# Designing a nanobody against the helical face of ClpS

How can a few protein loops grip a surface that is partly oily and partly charged? The site considered here, on the bacterial Clp protease adapter protein ClpS, is built from helices that display aromatic and aliphatic side chains beside carboxylates, an amide and a lysine. A binder has to cover the nonpolar patches while offering partners to any polar groups it separates from water.

The target sequence is: MSIKDLTIEKTKTRLKEPKKYKVVMYNDDFTPMDFVVYILVNIFRKKHDDATNIMMKVHKEGSAVVGTYSYDIAVTKVEKANFLAKEEGFPFKIKVQEA

The starting nanobody (VHH) is: QVQLQESGGGLVAAGGSLRLSCAASGNITSFSKMGWYRQAPGKERELVASISVFGSTYYADSVKGRFTISRDNAKNTVYLAMASLKPEDTAVYYCAAVLDLDVAVSNIRPSDVDYWGQGTQVTVSS

Co-folded model of the target and the binder:
């Protein structure tokens, strides 16, 4: 095995770490806290205590990072959350950003 | 395993009212959507009304203004209040529950339903 082959094999097995995206949730005065917790538990798979802590941080600080994911996963979760918020008529705001 | 049990069906004169109940053996906040279907003899099941966890509703055009869906999370029960009943409303009424968050309250298909009740007969006499 040549040095070139080792480099190629290392490159194949040490793929560049996938770009990560953070999901950021924003505060508003009208979205019920129960809905925020529901989204965090059922879409973002947070335990209830963690969901409550994130919800409180959004309230206190205006926004909070919900989690970090690959692009496709982040977009899918945000689209599900926005779908539910729109269905309920809540002004809920959540976005994907580069980490 | 979730079980849904309907009650409140029966025989009623045209113009009358009934209230159906659907009691769930599990926590109804676990479902993304719940609804009522009906099936008249020789016809396919059709969605009558549906409700989301947070109270958004949908009604079929044929019942809009006459039927009201509601939920009581403390009692794990969904209701269908039916008023101004017509003979065309005669059917077996089924409670349905949907787990999938991507199913719209306004577009629940029978294939989307994860749990069905056993049905309750509503008969509206002329």
């Amino acid at each position: 095995m040549s040095i070139k082959d080792l480099t190629i094999e290392k490159t194949k097995t040490r793929l560049k770490e996938p770009k990560k995206y953070k999901v950021v949730m924003y505060n508003d005065d009208f979205t019920p806290m129960d809905f925020v917790v529901y989204i965090l538990v059922n879409i973002f798979r947070k335990k209830h205590d963690d969901a409550t802590n994130i919800m409180m941080k959004v309230h206190k600080e205006g926004s909070a990072v919900v989690g970090t994911y690959s692009y496709d996963i982040a977009v899918t979760k945000v689209e599900k959350a926005n779908f539910l918020a729109k269905e309920e008529g809540f002004p809920f705001k959540i976005k994907v950003q580069e980490a | 395993q979730v079980q849904l049990q309907e009650s409140g069906g029966g025989l009623v004169a045209a113009g009358g009212s009934l209230r159906l109940s659907c009691a769930a053996s599990g926590n109804i906040t676990s479902f993304s959507k719940m609804g009522w279907y009906r099936q008249a003899p020789g016809k396919e099941r059709e969605l009558v009304a549906s409700i989301s966890v947070f109270g958004s509703t949908y009604y079929a055009d044929s019942v809009k203004g006459r039927f009201t869906i509601s939920r009581d999370n403390a009692k794990n029960t969904v209701y269908l209040a039916m008023a101004s009943l017509k003979p065309e409303d005669t059917a077996v009424y089924y409670c349905a529950a949907v787990l999938d968050l991507d199913v719209a309250v306004s577009n629940i298909r029978p294939s989307d339903v994860d749990y069905w009740g056993q049905g309750t007969q509503v008969t509206v006499s002329s």

Residues are numbered sequentially along each chain, without an antibody numbering scheme. All structures and outcomes here are computed, and none has been confirmed by experiment.

In the starting model, the binder's CDR2 lays V53 and F54 against the target's Y38, while S52 and S56 hydrogen-bond to the target's E88. The binder's K33, in CDR1, forms a salt bridge with the target's E87. CDR3 reaches the target's Y38, N42, K80, F83 and E87. Every mutation is made in the binder, and each candidate is built from, and compared with, the best design so far.

## Candidate 1: L101Y

Q: What happens when L101 in CDR3 becomes tyrosine?

A: Predicted affinity falls. Leucine rests against the target's Y38 and N42. Tyrosine keeps Y38, hydrogen-bonds to it and trades N42 for I43. Elsewhere, the binder's T29 gains a backbone hydrogen bond to the target's Y38, and the binder's D100 forms a salt bridge with the target's K80. These additions do not pay off, perhaps because a flat ring fits less well than leucine.

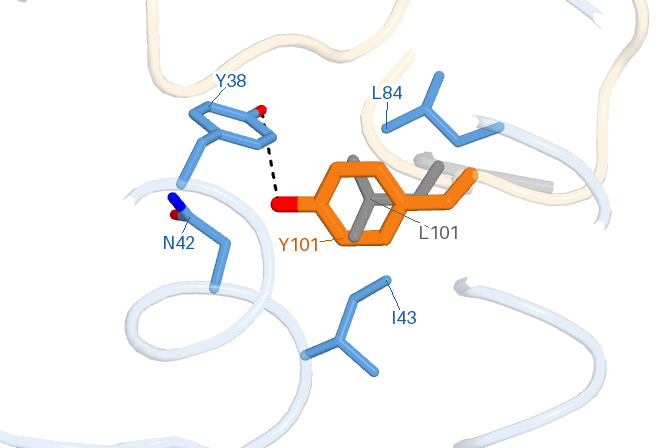
L101Y near the target's Y38, N42, I43 and L84, with the old side chain in gray, the new one in orange and target residues in blue. These views use one predicted model apiece and draw its polar contacts as dashes; the description keeps to bonds found in a majority of the models.

## Candidate 2: A104V

Q: How does valine fare in place of A104 in CDR3?

A: It is predicted to be severely damaging. Both alanine and valine lie against the target's F83, so the added carbons find no new partner. The contacts do not explain the loss, though a branched side chain may crowd the loop.

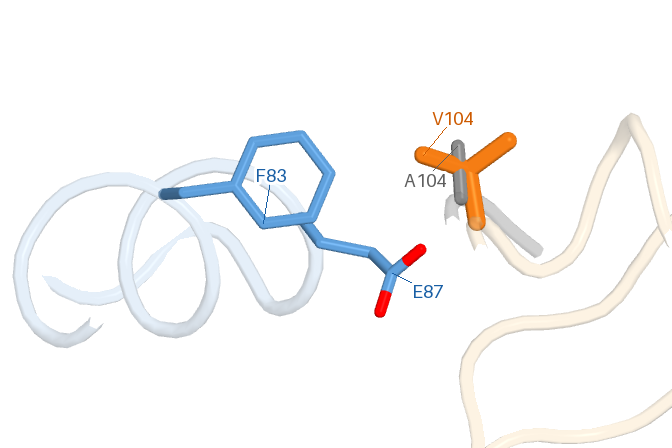
A104V with the target's F83 and E87.

## Candidate 3: S52T and F54T

Q: What follows from placing threonine at both 52 and 54 in CDR2?

A: Predicted affinity falls steeply, and the binder can no longer be placed reliably. Beforehand, S52 hydrogen-bonds to the target's E88, and F54 nestles among the target's D34, F35, Y38, E88 and F90. Threonine retains serine's hydroxyl but cannot cover the area of a phenyl ring. F54T is therefore the likelier cause, although this pair cannot establish that.

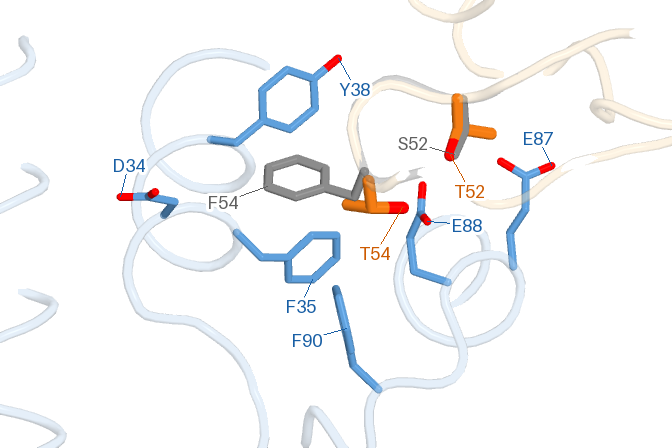
F54T and S52T laid onto the earlier design's pose, with the target's D34, F35, Y38, E87, E88 and F90.

## Candidate 4: F31R

Q: What does arginine do at position 31 in CDR1?

A: The mutation is predicted to be damaging. Old and new side chains alike only graze the target's Y38, and the binder's F54 even gains a backbone hydrogen bond to the target's E88. The contacts leave the decline unexplained. Phenylalanine may help shape CDR1.

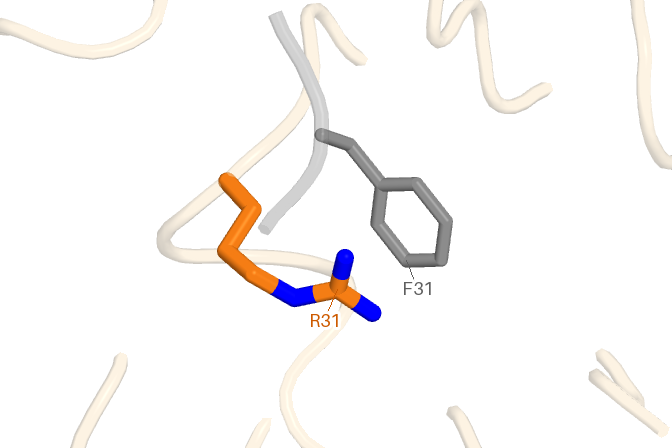
F31R, with no target residue close enough to be drawn.

## Candidate 5: L101V and A104L

Q: How do L101V and A104L behave together in CDR3?

A: Predicted affinity falls sharply. The shorter V101 leaves the target's Y38 and N42 and meets L84. L104 keeps alanine's contact with the target's F83 and extends to E87. Neither mutation is isolated, but the result agrees with A104V in suggesting that bulk at 104 is unwelcome.

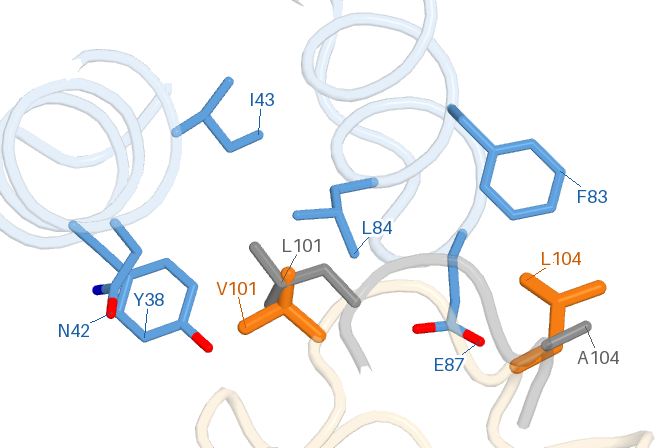
L101V and A104L with the target's Y38, N42, I43, F83, L84 and E87.

## Candidate 6: L101M

Q: What is the effect of methionine at CDR3 position 101?

A: It is predicted to be damaging. Methionine keeps the target's N42 and reaches I43 and L84, but gives up leucine's contact with Y38. Since tyrosine retains Y38 and also does worse, overall shape probably matters more than any single contact. L101 stays.

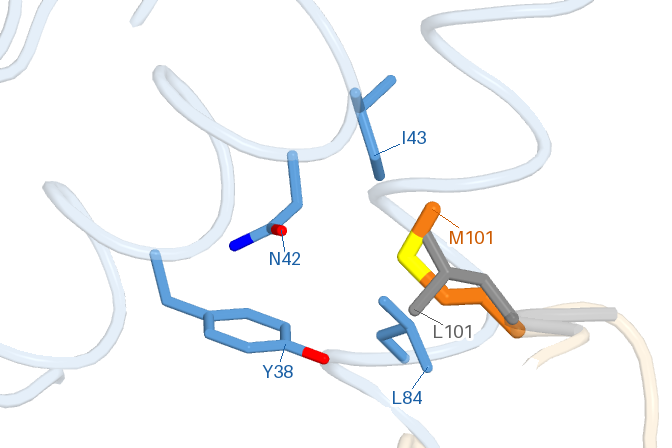
L101M with the target's Y38, N42, I43 and L84.

## Candidate 7: F54K

Q: What happens when F54 in CDR2 becomes lysine?

A: Predicted affinity falls dramatically, and no dependable binding arrangement emerges. Lysine might seem a match for the target's acidic D34 and E88, but phenylalanine also touches the target's aromatic F35, Y38 and F90. A thin, charged chain presumably cannot replace a ring there. This single mutation shows how much the design depends on F54.

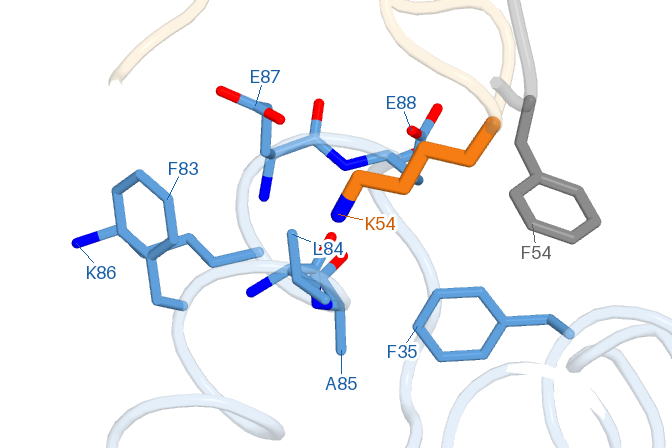
F54K laid onto the earlier design's pose, with the target's F35, F83, L84, A85, K86, E87 and E88.

## Candidate 8: S32N

Q: How does asparagine compare with S32 in CDR1?

A: It is predicted to be tolerated, with essentially no change. Serine just brushes the target's Y38, whereas the longer asparagine hydrogen-bonds to it. The new bond may only repay the cost of displacing water. The mutation is not kept.

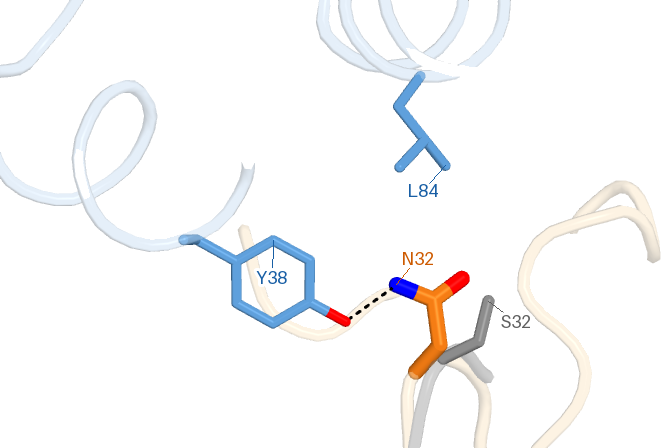
S32N with the target's Y38 and L84.

## Candidate 9: V53Y and G55L

Q: What comes of enlarging two CDR2 residues with V53Y and G55L?

A: Predicted affinity holds steady. Y53 leans on the target's Y38 as valine does, and L55, like glycine, hardly reaches the target's E88. The binder's L101 picks up the target's I43. There seems to be room for both larger side chains, but no net benefit, so the starting nanobody remains the best design so far.

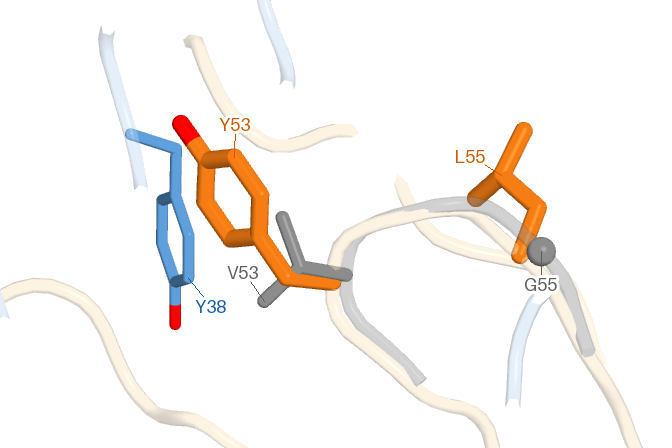
V53Y and G55L with the target's Y38.

## Candidate 10: F31W and F54N

Q: How does the design respond to F31W in CDR1 with F54N in CDR2?

A: The pair is predicted to be highly damaging, leaving the binder's position uncertain. F31 has only a glancing contact with the target's Y38, while F54 fills the patch around the target's F35, Y38 and F90. Losing that ring to a small amide could suffice, as F54K suggests, but tryptophan may contribute.

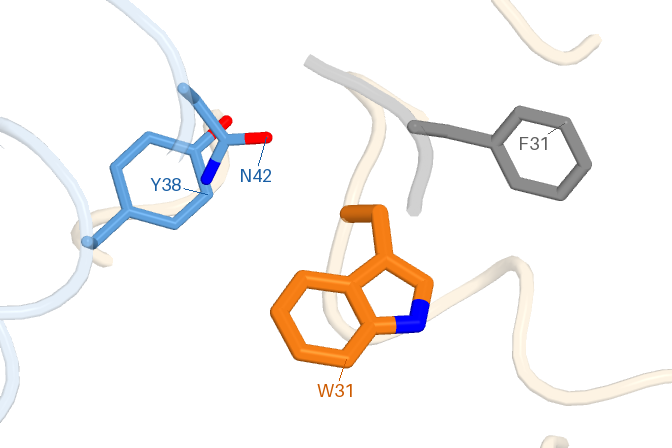
F31W laid onto the earlier design's pose, with the target's Y38 and N42.

## Candidate 11: S52D

Q: What does aspartate do at CDR2 position 52?

A: Predicted affinity falls a long way, and no trustworthy complex is found. Serine's hydroxyl can donate a hydrogen bond to the target's E88. Ionized aspartate cannot, and it would probably be repelled by the target's E87 and E88.

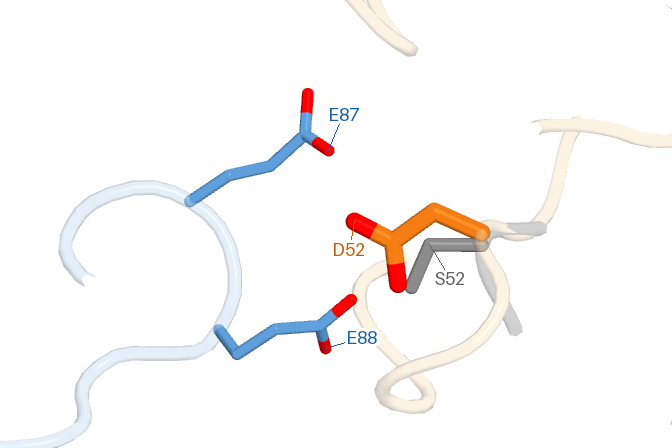
S52D laid onto the earlier design's pose, with the target's E87 and E88.

## Candidate 12: S52N and A104R

Q: What results from S52N in CDR2 together with A104R in CDR3?

A: The combination is predicted to be very damaging, and the docking becomes unreliable. It replaces the hydroxyl bonded to the target's E88 and the methyl group touching the target's F83. Both new side chains are larger and may crowd the interface, but their effects cannot be separated.

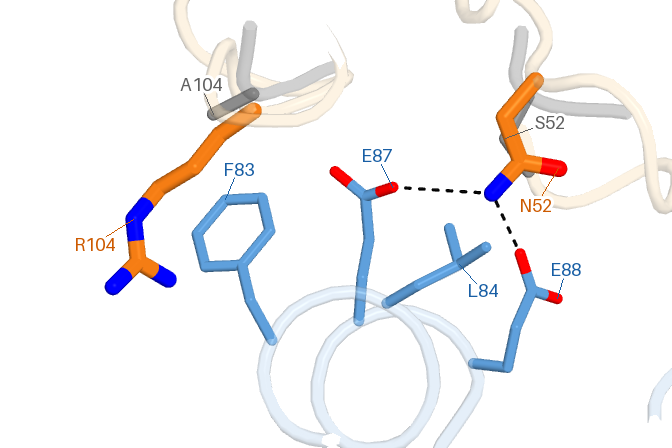
S52N and A104R with the target's F83, L84, E87 and E88.

## Candidate 13: V103F

Q: How does phenylalanine fare in place of V103 in CDR3?

A: Predicted affinity falls heavily. Both residues make only marginal contact with the target's F83 and E87, so the interface offers no clear explanation. The ring might disturb the conformation of CDR3.

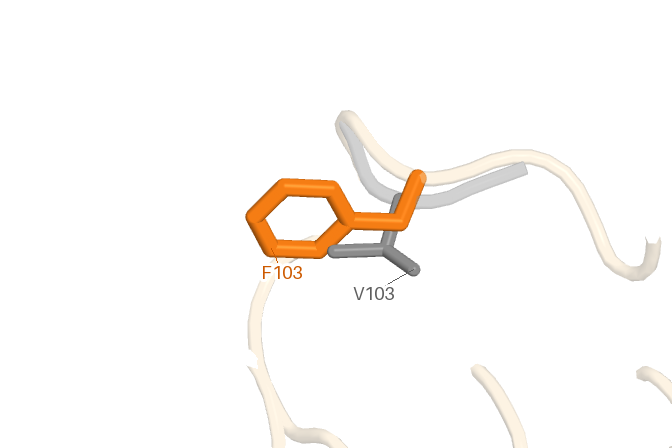
V103F, with no target residue close enough to be drawn.

## Candidate 14: S52T

Q: What does threonine at CDR2 position 52 do on its own?

A: It is predicted to be advantageous. Threonine preserves serine's hydrogen bond to the target's E88 and also fits against E87 and E88. Its extra methyl group plausibly fills a small gap while the hydroxyl keeps its role. This points to F54T as the problem in candidate 3. The S52T variant becomes the best design so far.

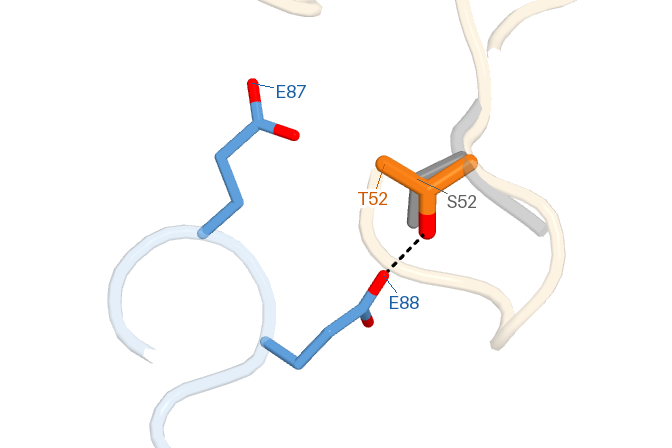
S52T with the target's E87 and E88.

## Candidate 15: T52S and D102E

Q: What happens when position 52 returns to serine and D102 in CDR3 becomes glutamate?

A: Predicted affinity falls. Serine keeps the hydrogen bond to the target's E88 but loses threonine's packing. E102 still touches the target's K80, yet lacks aspartate's salt bridge to it. The binder's L101 gains the target's I43, and the binder's A104 leaves the target's F83. Undoing S52T could account for the decline, so the effect of D102E is unclear.

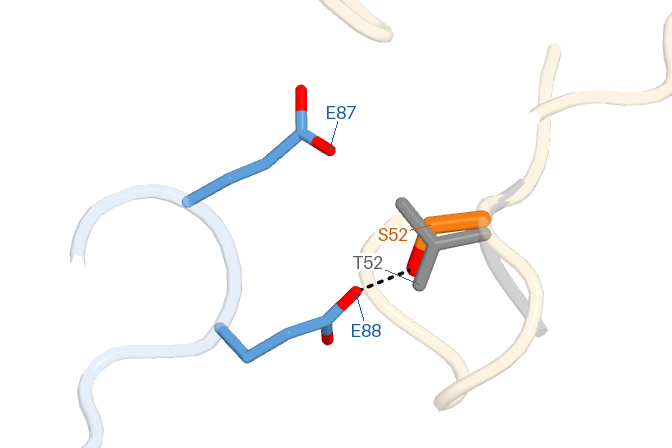
T52S with the target's E87 and E88.

## Candidate 16: S30N and D102V

Q: How do S30N in CDR1 and D102V in CDR3 perform together?

A: Predicted affinity rises. S30 has no lasting target contact, and N30 lightly touches the target's N42. V102 gives up the salt bridge but stays against the target's K80 and adds F83, which the binder's A104 releases. Valine may suit lysine's hydrocarbon stem and the neighbouring ring, and exposed salt bridges often contribute little. Neither mutation can be credited alone, and both join T52 in the best design so far.

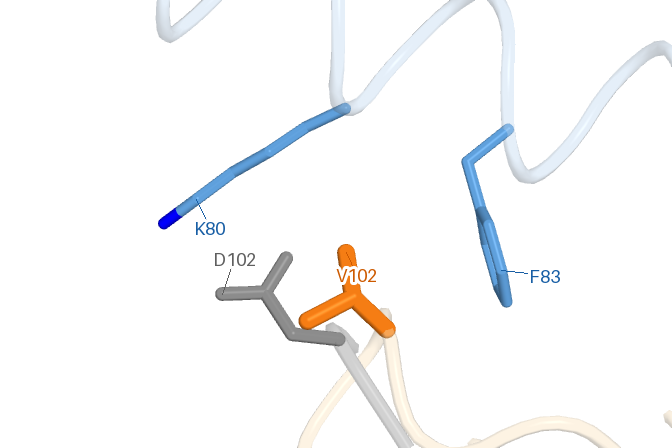
D102V with the target's K80 and F83.

## Candidate 17: S32N

Q: What does S32N in CDR1 do in this new background?

A: The mutation is predicted to be tolerated, leaving the design about level. Asparagine again turns serine's faint contact with the target's Y38 into a hydrogen bond, while the binder's L101 loses its hold on that ring. Gain and loss may cancel, and the mutation is set aside.

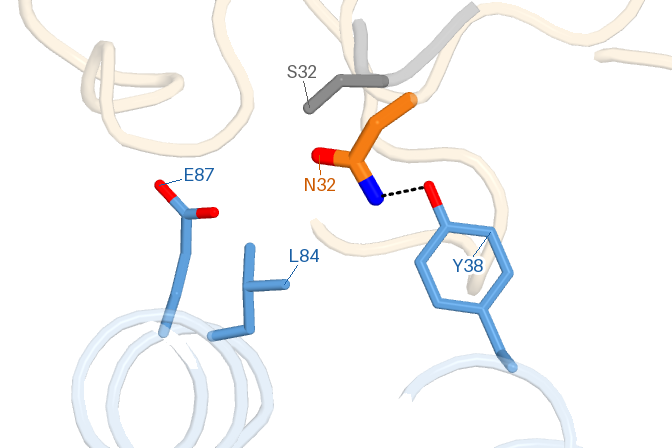
S32N with the target's Y38, L84 and E87.

## Candidate 18: S32N and V53R

Q: What follows when S32N is paired with V53R in CDR2?

A: Together they are predicted to be advantageous. N32 now packs against the target's Y38, which serine scarcely reaches, and R53 takes over valine's contact with it. The binder's N30 gains a backbone hydrogen bond to that tyrosine, while the binder's L101 lets go of it.

Because S32N alone changes little, V53R makes the difference, either by itself or in cooperation with N32. Arginine's long, positively charged side chain may suit an aromatic ring on a largely acidic surface. Both mutations enter the best design so far.

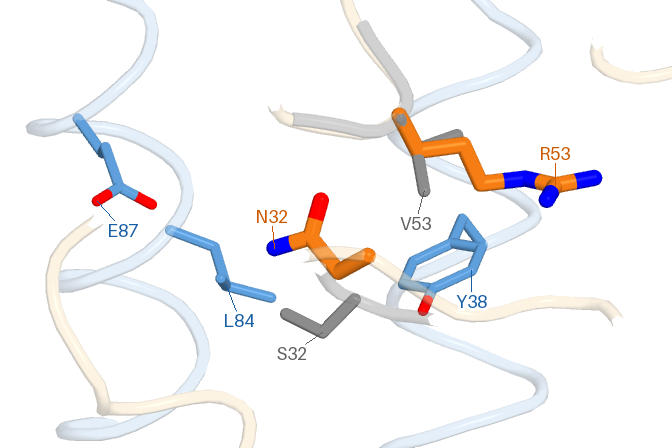
S32N and V53R with the target's Y38, L84 and E87.

## Candidate 19: T52R

Q: How does arginine fare at CDR2 position 52?

A: Predicted affinity falls drastically, and the binder has no convincing placement. Threonine sits against the target's E87 and E88 and hydrogen-bonds to E88. Arginine has the complementary charge but is probably too large for a space that accepts serine and threonine. T52 stays.

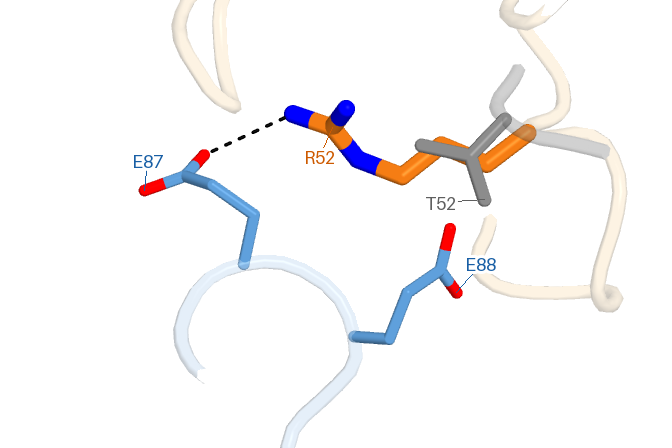
T52R with the target's E87 and E88.

## The final design

Candidate 18 is the best overall, carrying S30N, S32N, S52T, V53R and D102V. Its predicted affinity is far above that of the starting nanobody, and its interface is modelled with confidence.

Its sequence is: QVQLQESGGGLVAAGGSLRLSCAASGNITNFNKMGWYRQAPGKERELVASITRFGSTYYADSVKGRFTISRDNAKNTVYLAMASLKPEDTAVYYCAAVLDLVVAVSNIRPSDVDYWGQGTQVTVSS

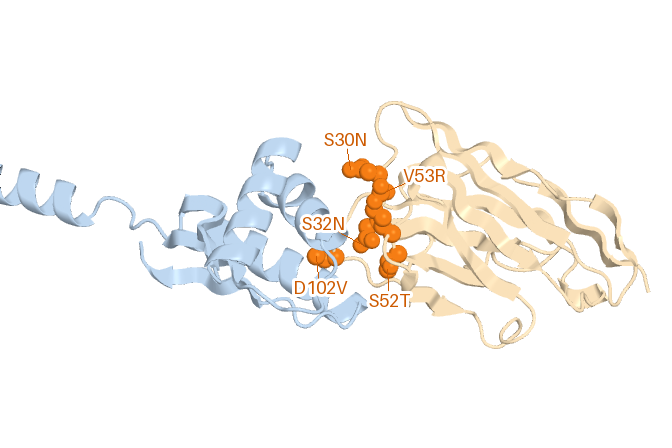
The whole final complex, with the target in pale blue, the binder in pale orange and side chains that differ from the start as orange spheres.

## What this target wants from a binder

The predictions favor surrounding the target's Y38. The binder's F54 lies against it and the target's D34, F35 and E88, and every candidate lacking that phenylalanine fares far worse. The binder's N32 and R53 add packing on Y38, while the binder's N30 hydrogen-bonds to it through the backbone and also to the target's N42.

At the target's E87 and E88, the predictions favor a small hydroxyl side chain at binder position 52, preferably threonine. The binder's S56 hydrogen bonds, K33 salt bridge and V105 backbone bond also serve this acidic pair, though no candidate tests them.

In CDR3, modest nonpolar side chains are favored: L101 ends up against the target's I43 and L84, and V102 against the target's K80 and F83, with no salt bridge needed at 102.

The predictions argue against charge or bulk at binder position 52, larger residues at 104, a ring at 103, and the replacements tried for F31, F54 and L101. An extra hydrogen bond or a complementary charge is no guarantee of higher predicted affinity here, where the fit of the side chain appears to come first.